Q: The target is a tetratricopeptide repeat protein from Akkermansia sp. NBRC 115031, possibly just one domain.

Target sequence: RAATLGDPEAQFEIANTFQSIGDRKSAVTWLMKAAEQGFTRAQVNLGYCYETGDGVAKDLDKSAEWYNKAANLGNGEAKYLLDKLKERQR

Starting nanobody, numbered sequentially: EVQLVESGGGLVQTGDSLRLSCAASGSKFRIIAMAWFRQAPGKQRELVARVYEDYPPDYADFAKVRFTISRDTAKQTVYLQMSSLRPEDTAVYYCAVFGIWFDYWGQGTQVTVSS

Predicted complex (target, then binder):
């Protein structure tokens, strides 16, 4: 159960902790760390943060980029979310 | 928080059908997907099927022909129709609900398929 600051699963768990206490900017910071390492659940959550403007300024292009990265790594929720985002963009 | 209540498991014979159901309660937020997983003795938990809203479901290869997942969004309930059951389908079947910041798991329901 050991977690280091470099372990993407640990970084994701830290992000969840900040989210649970309402510190959304810190949650996004830790999501970015895990997402950059290819942790697909962090990529999905980060994409959602950009889609909704939660902890970061809303940016649908960045949202689609993160969903696409997770989908390319086999994440089914990301593929679903990406397809739904594209449907809403005309 | 979400609570999951599974039902429909049991002991059946090879070739029988079963319908599992799982009702989610307490959720106030968007559920992205609902799913069934299974875990046979000595094996890792594996996806059986996952369903979204207005989108094709995902099936594991072993499930594509014999199992059908469906969702009643109004009741927040997911179903797994299992047909032509085989002894290798014997497992604990878990309901799961996936959101953005939350995943919830049921306690599991046993399905045992005798020869």
């Amino acid at each position: 159960r050991a977690a280091t600051l470099g372990d993407p699963e640990a970084q994701f768990e830290i992000a969840n902790t900040f989210q649970s206490i309402g510190d959304r900017k810190s949650a996004v910071t830790w999501l970015m760390k895990a997402a950059e390492q290819g942790f697909t659940r962090a990529q999905v959550n980060l994409g959602y943060c950009y889609e909704t403007g939660d902890g970061v300024a809303k940016d649908l292009d960045k949202s689609a980029e993160w969903y696409n990265k997770a989908a390319n790594l086999g994440n089914g929720e990301a593929k679903y979310l990406l397809d739904k985002l594209k449907e809403r963009q005309r | 928080e979400v609570q999951l209540v599974e039902s429909g498991g049991g002991l059946v014979q090879t070739g029988d059908s079963l319908r599992l159901s799982c009702a989610a309660s307490g959720s106030k937020f968007r559920i992205i997907a609902m799913a069934w997983f299974r875990q046979a003795p000595g094996k890792q938990r594996e996806l059986v099927a996952r369903v979204y809203e207005d989108y094709p479901p995902d099936y594991a290869d072993f499930a594509k022909v014999r199992f059908t997942i469906s969702r009643d969004t109004a009741k927040q309930t997911v179903y797994l129709q299992m047909s032509s059951l085989r002894p290798e389908d014997t497992a604990v079947y878990y309901c799961a609900v996936f959101g953005i910041w939350f995943d919830y798991w049921g306690q599991g329901t046993q399905v045992t398929v005798s020869s």

A: All structures and binding outcomes here are predictions from modeled complexes, not measurements.

Q: What happens if the binder's Tyr55, in CDR2, changes to Leu?

A: The mutant is predicted to bind far worse than the starting design, our first reference, and has no reliable pose. Tyr55 lies against the target's Tyr80 and Asp83 and hydrogen-bonds to Asp83. Leucine lacks the ring and hydroxyl, which probably both contribute.

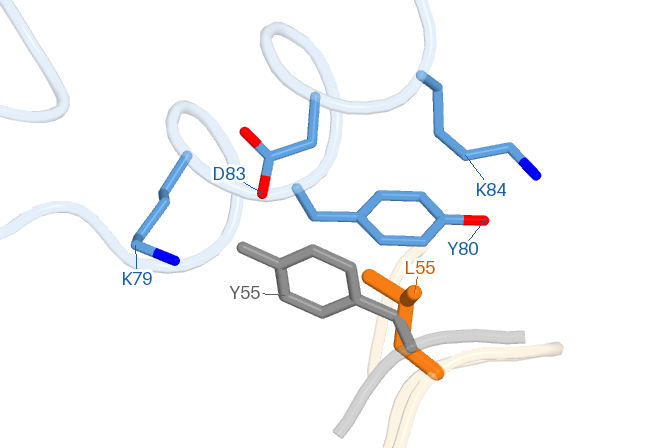
Tyr55 to Leu near target Tyr80 and Asp83, with the old side chain gray, the new one orange and target residues blue. In every panel, a dashed line is a polar contact in that particular model; a bond that most other predictions lack is treated as absent in the text.

Q: And Arg50 to Lys, also in CDR2?

A: This is predicted to strengthen binding, and becomes the reference. Lysine keeps the salt bridge to the target's Glu77, though packing there is lost, as is binder Ile32's contact with target Leu81. The contacts don't explain the gain.

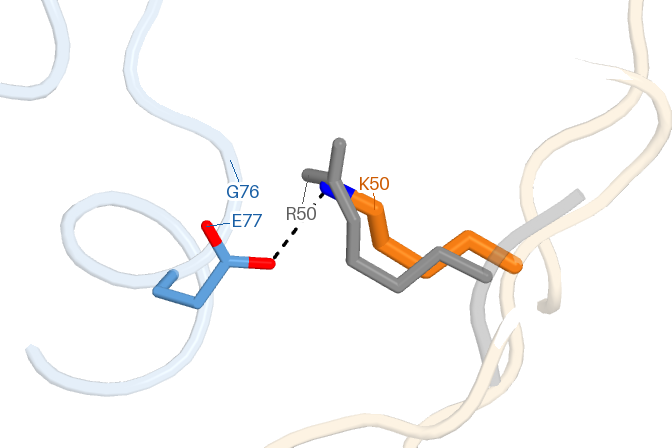
Arg50 to Lys beside target Gly76 and Glu77.

Q: What about Arg30 to Tyr, Tyr52 to Trp and Phe102 to Pro, one in each CDR?

A: Together they are predicted to be very harmful. Tyr30 gains packing on the target's Tyr48, and Pro102 makes little contact. Trp52 still packs but loses tyrosine's hydrogen bond to the target's Gly76 backbone, and binder Asp54's bond to target Lys84 also goes. A disturbed CDR2 is one possible cause.

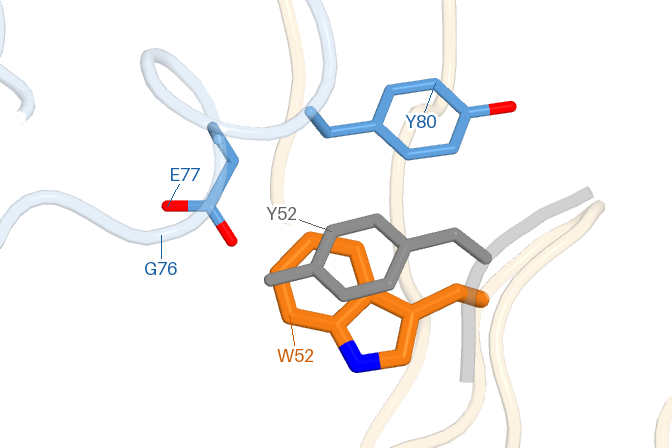
Tyr52 to Trp beside target Gly76, Glu77 and Tyr80.

Q: Ile32 to Leu in CDR1, with Trp101 to Leu in CDR3?

A: The pair is predicted to weaken binding. Leu32 adds contact with the target's Leu81. Trp101 spreads across target Asn16, Gln19, Leu31 and Asn45, whereas the smaller Leu101 makes only a backbone hydrogen bond to target Arg41.

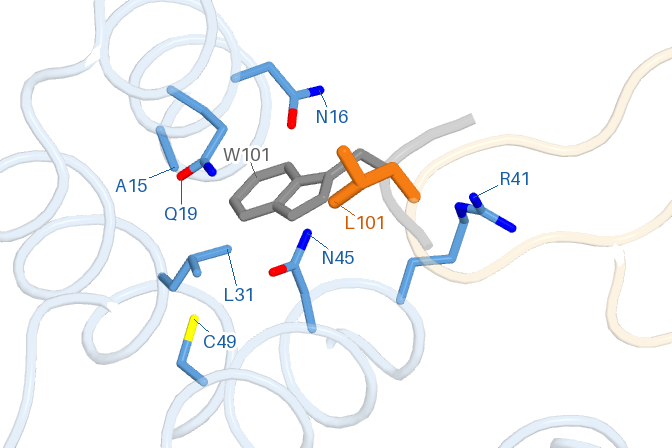
Trp101 to Leu among target Asn16, Gln19, Leu31, Arg41 and Asn45.

Q: How does Tyr52 to Thr fare?

A: It is predicted to impair binding severely, leaving the pose uncertain. Threonine is probably too short to replace tyrosine's packing on the target's Gly76 and Tyr80 or its bond to the Gly76 backbone.

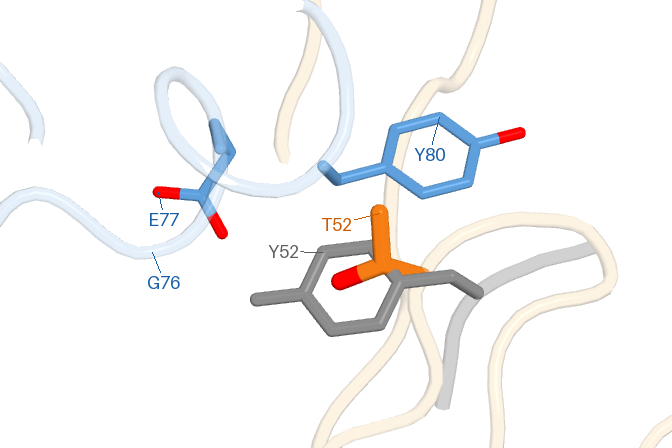
Tyr52 to Thr, laid onto the reference pose, near target Gly76 and Tyr80.

Q: And Ile32 to Leu alone?

A: That is predicted to be harmless, with no clear gain, so the reference stays. The similarly sized leucine keeps contact with the target's Glu77 and trades Tyr80 for Leu81. This points to Trp101's replacement as the earlier pair's problem.

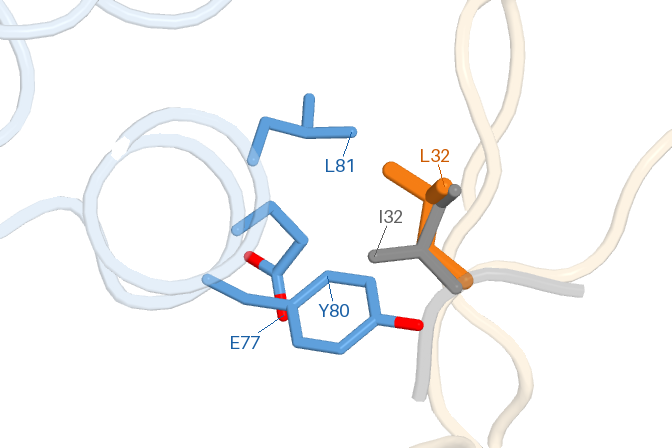
Ile32 to Leu beside target Glu77, Tyr80 and Leu81.

Q: What about Asp103 to Gln in CDR3?

A: Predicted binding is about the same, and Asp103 stays. Its salt bridge with the target's Arg41 gives way to packing by neutral glutamine, suggesting the charge is dispensable.

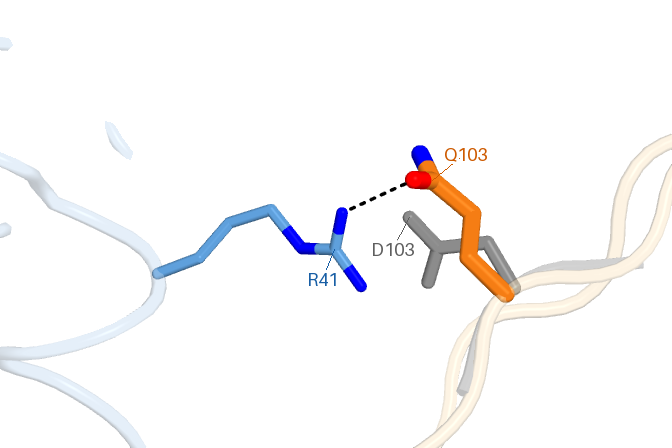
Asp103 to Gln beside target Arg41.

Q: Tyr52 to Leu, Gly99 to Arg and Ile100 to Phe?

A: This mutant is predicted to bind much worse, with no dependable pose. It removes Tyr52's hydroxyl, puts a positive charge near the target's Arg41, and enlarges the side chain against target Asn45 and Tyr48. Any of these could be responsible.

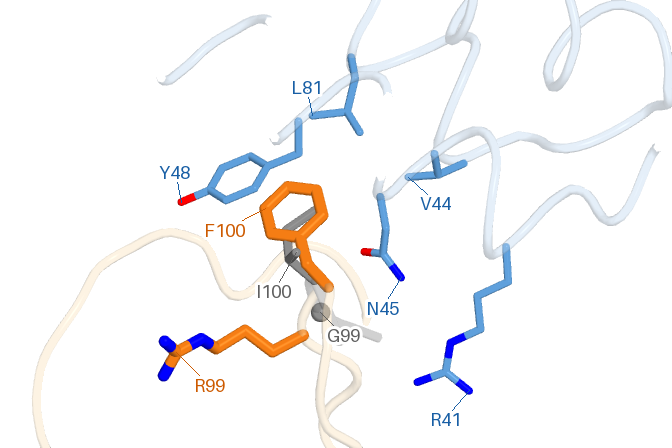
Ile100 to Phe and Gly99 to Arg near target Arg41, Asn45 and Tyr48.

Q: Glu53 to Gly, in CDR2?

A: The change is predicted to be harmful. Glu53's backbone hydrogen bond to the target's Tyr80 disappears, along with the bonds from binder Tyr52 to target Gly76 and binder Asp54 to target Lys84. Glycine's flexibility may loosen the loop.

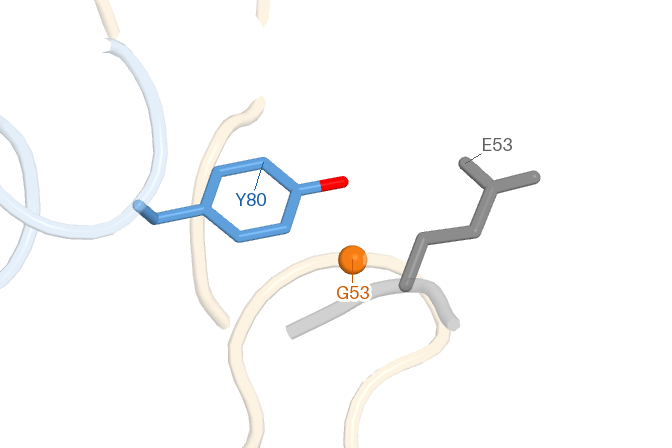
Glu53 to Gly beside target Tyr80.

Q: Tyr52 to Arg, Ile100 to Val and Trp101 to Tyr?

A: These are predicted to weaken binding greatly, and no convincing pose emerges. Position 52 loses its ring, while smaller side chains face the target's Tyr48 and the patch around Gln19. Their separate effects are unknown.

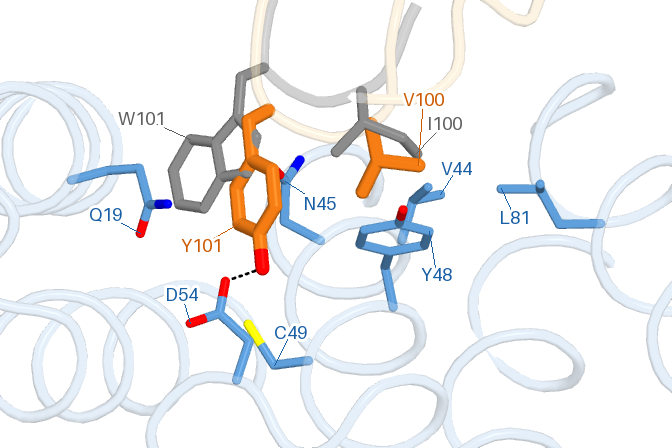
Trp101 to Tyr and Ile100 to Val near target Gln19, Asn45 and Tyr48.

Q: Phe29 to Tyr, Arg30 to Tyr and Ile100 to Leu?

A: The combination is predicted to improve binding, and all three carry into the new reference. Position 29 makes no lasting contact either way. Tyr30 packs on the target's Tyr48, which arginine only grazed. Leu100 keeps that same partner and swaps packing on target Asn45 for a backbone hydrogen bond. Binder Trp101 adds contacts with target Phe12 and Ala15 and a hydrogen bond to Asn45. Fuller packing may explain the gain, but no single change can be credited.

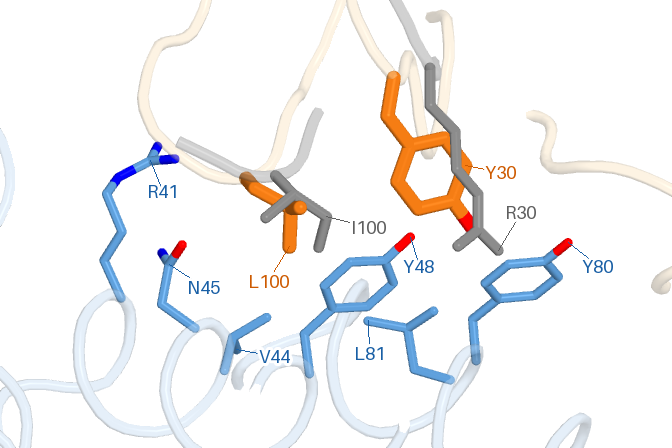
Ile100 to Leu and Arg30 to Tyr near target Asn45 and Tyr48.

Q: Tyr30 to Phe, Ile32 to Val and Trp101 to Asn?

A: Binding is predicted to be much worse, without a trustworthy pose. The first two trim side chains facing the target's Tyr48, Glu77 and Tyr80. Losing tryptophan's broad contact surface is the likeliest cause, though it isn't isolated.

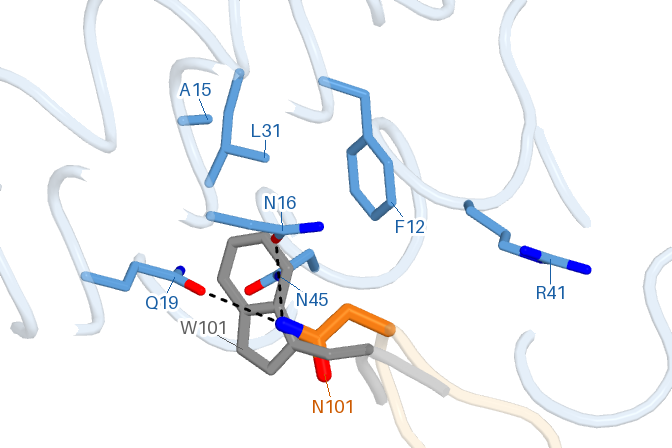
Trp101 to Asn among target Phe12, Ala15, Asn16, Gln19, Leu31 and Asn45.

Q: What does Ala33 to Ser do, in CDR1?

A: It is predicted to impair binding sharply. Serine hydrogen-bonds to the target's Glu77, which alanine only brushes, but binder Asp54 loses its backbone bond to target Lys84. The contacts hardly explain so large a drop.

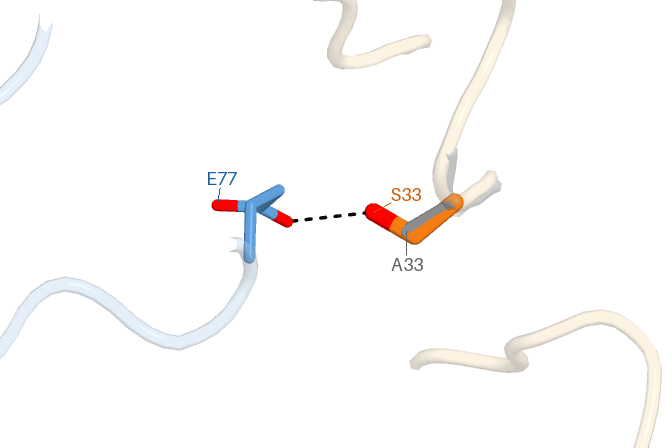
Ala33 to Ser beside target Glu77.

Q: Tyr30 to Asp with Leu100 to Glu?

A: They are predicted to be very harmful, and the pose becomes unreliable. Both original side chains rest on the target's Tyr48, whose ring probably suits them better than two carboxylates, which are costly to bury.

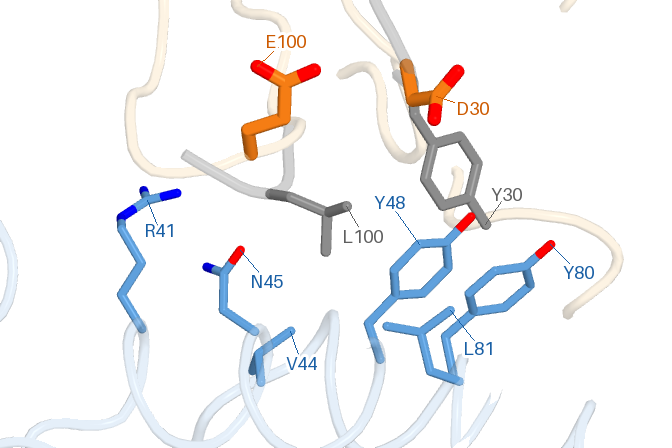
Leu100 to Glu and Tyr30 to Asp, laid onto the reference pose, near target Tyr48.

Q: Tyr30 to Trp, Ile32 to Trp and Phe102 to Tyr?

A: The mutant is predicted to bind far worse. Trp30 still meets the target's Tyr48, Trp32 trades target Tyr80 for Val44 and Leu81, and Tyr102 adds hydrogen bonds to target Glu13 and Asn16. However, binder Tyr52 loses its hold on target Gly76, and binder Trp101 its bond to target Asn45. The extra bulk may displace them.

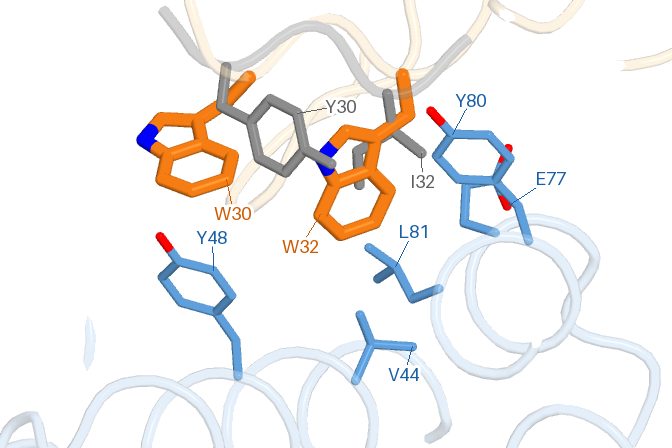
Ile32 to Trp and Tyr30 to Trp near target Val44, Tyr48, Glu77 and Leu81.

Q: Phe98 to Trp, in CDR3?

A: This is predicted to weaken binding substantially. Both rings pack on the target's Glu77, and binder Tyr52 now does too. Crowding is possible, but the contacts show no clear cause.

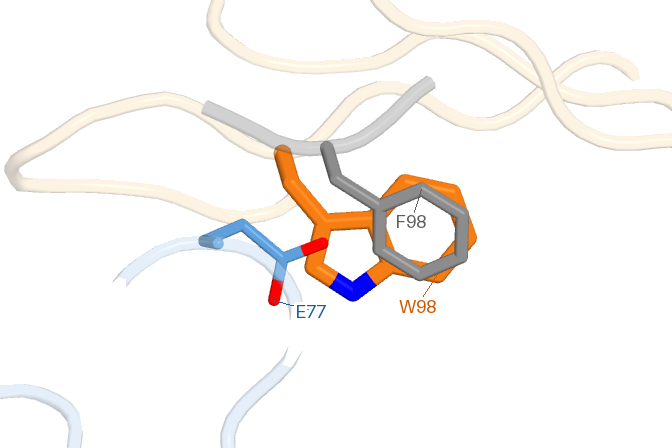
Phe98 to Trp beside target Glu77.

Q: Tyr30 to Asn with Leu100 to Arg?

A: Much weaker binding is predicted. Arg100 keeps leucine's contacts, but Asn30 scarcely reaches the target's Tyr48, and binder Trp101 loses its bond to target Asn45. Again, polar replacements seem ill suited to this patch.

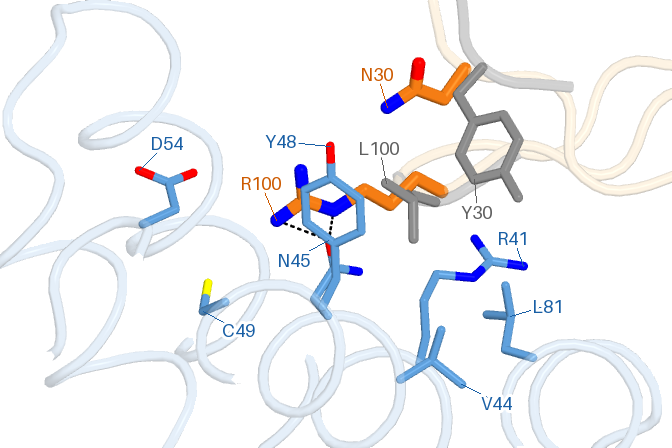
Leu100 to Arg and Tyr30 to Asn near target Asn45 and Tyr48.

Q: Glu53 to Asp with Gly99 to Ala?

A: The pair is predicted to be helpful, and becomes the reference. Asp53 keeps the backbone bond to the target's Tyr80, while Ala99 loses glycine's to target Arg41. Binder Asp54 gains a salt bridge with target Lys84, binder Ile32 regains target Leu81, and the backbone bond to target Asn45 shifts from Leu100 to Trp101. The loops may settle better, though neither change is tested alone.

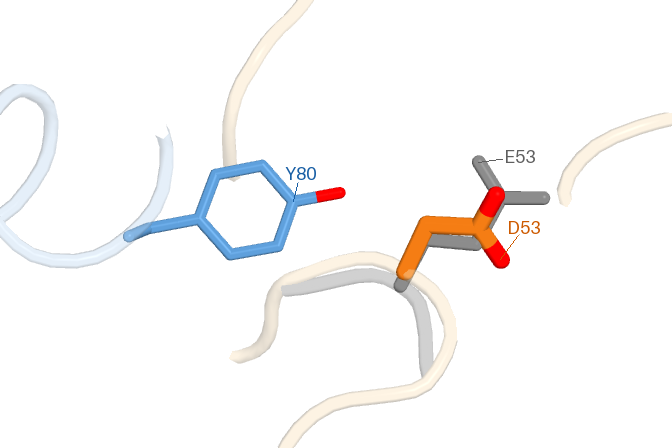
Glu53 to Asp beside target Tyr80.

Q: Which design is best overall?

A: This latest reference, which has a confidently modeled interface and is predicted to bind far better than the start. It carries Phe29 to Tyr, Arg30 to Tyr, Arg50 to Lys, Glu53 to Asp, Gly99 to Ala and Ile100 to Leu.

Final sequence: EVQLVESGGGLVQTGDSLRLSCAASGSKYYIIAMAWFRQAPGKQRELVAKVYDDYPPDYADFAKVRFTISRDTAKQTVYLQMSSLRPEDTAVYYCAVFALWFDYWGQGTQVTVSS

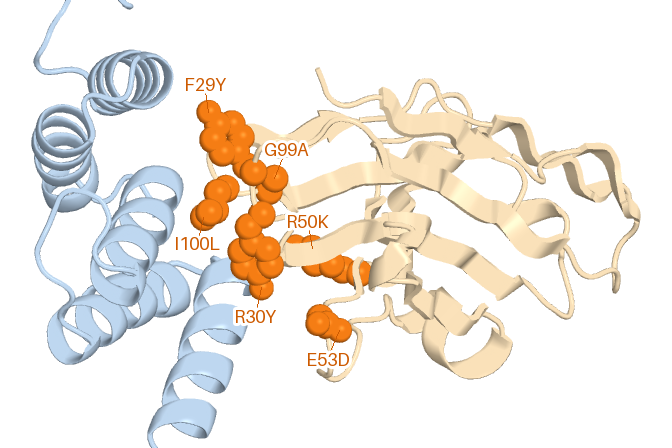
The final complex, with the target pale blue, the binder pale orange and side chains differing from the start as orange spheres.

Q: What does this target want from a binder?

A: The predictions favor aromatic side chains on its helices: binder Tyr52 at target Gly76 and Tyr80, Tyr55 at target Tyr80 and Asp83, and Trp101 spanning target Phe12, Ala15, Asn16, Gln19, Leu31 and Asn45. They favor binder Tyr30 and Leu100 against target Tyr48, and a medium aliphatic residue at position 32. Binder Lys50 and Asp54 pair with target Glu77 and Lys84, while the charge at binder position 103 appears optional.

They disfavor replacing Tyr52, Tyr55 or Trp101, and pairs of polar or charged residues at binder positions 30 and 100. Gly53, Ser33 and Trp98 are also best avoided in the binder; the last two show that an added hydrogen bond or a larger ring need not improve predicted binding.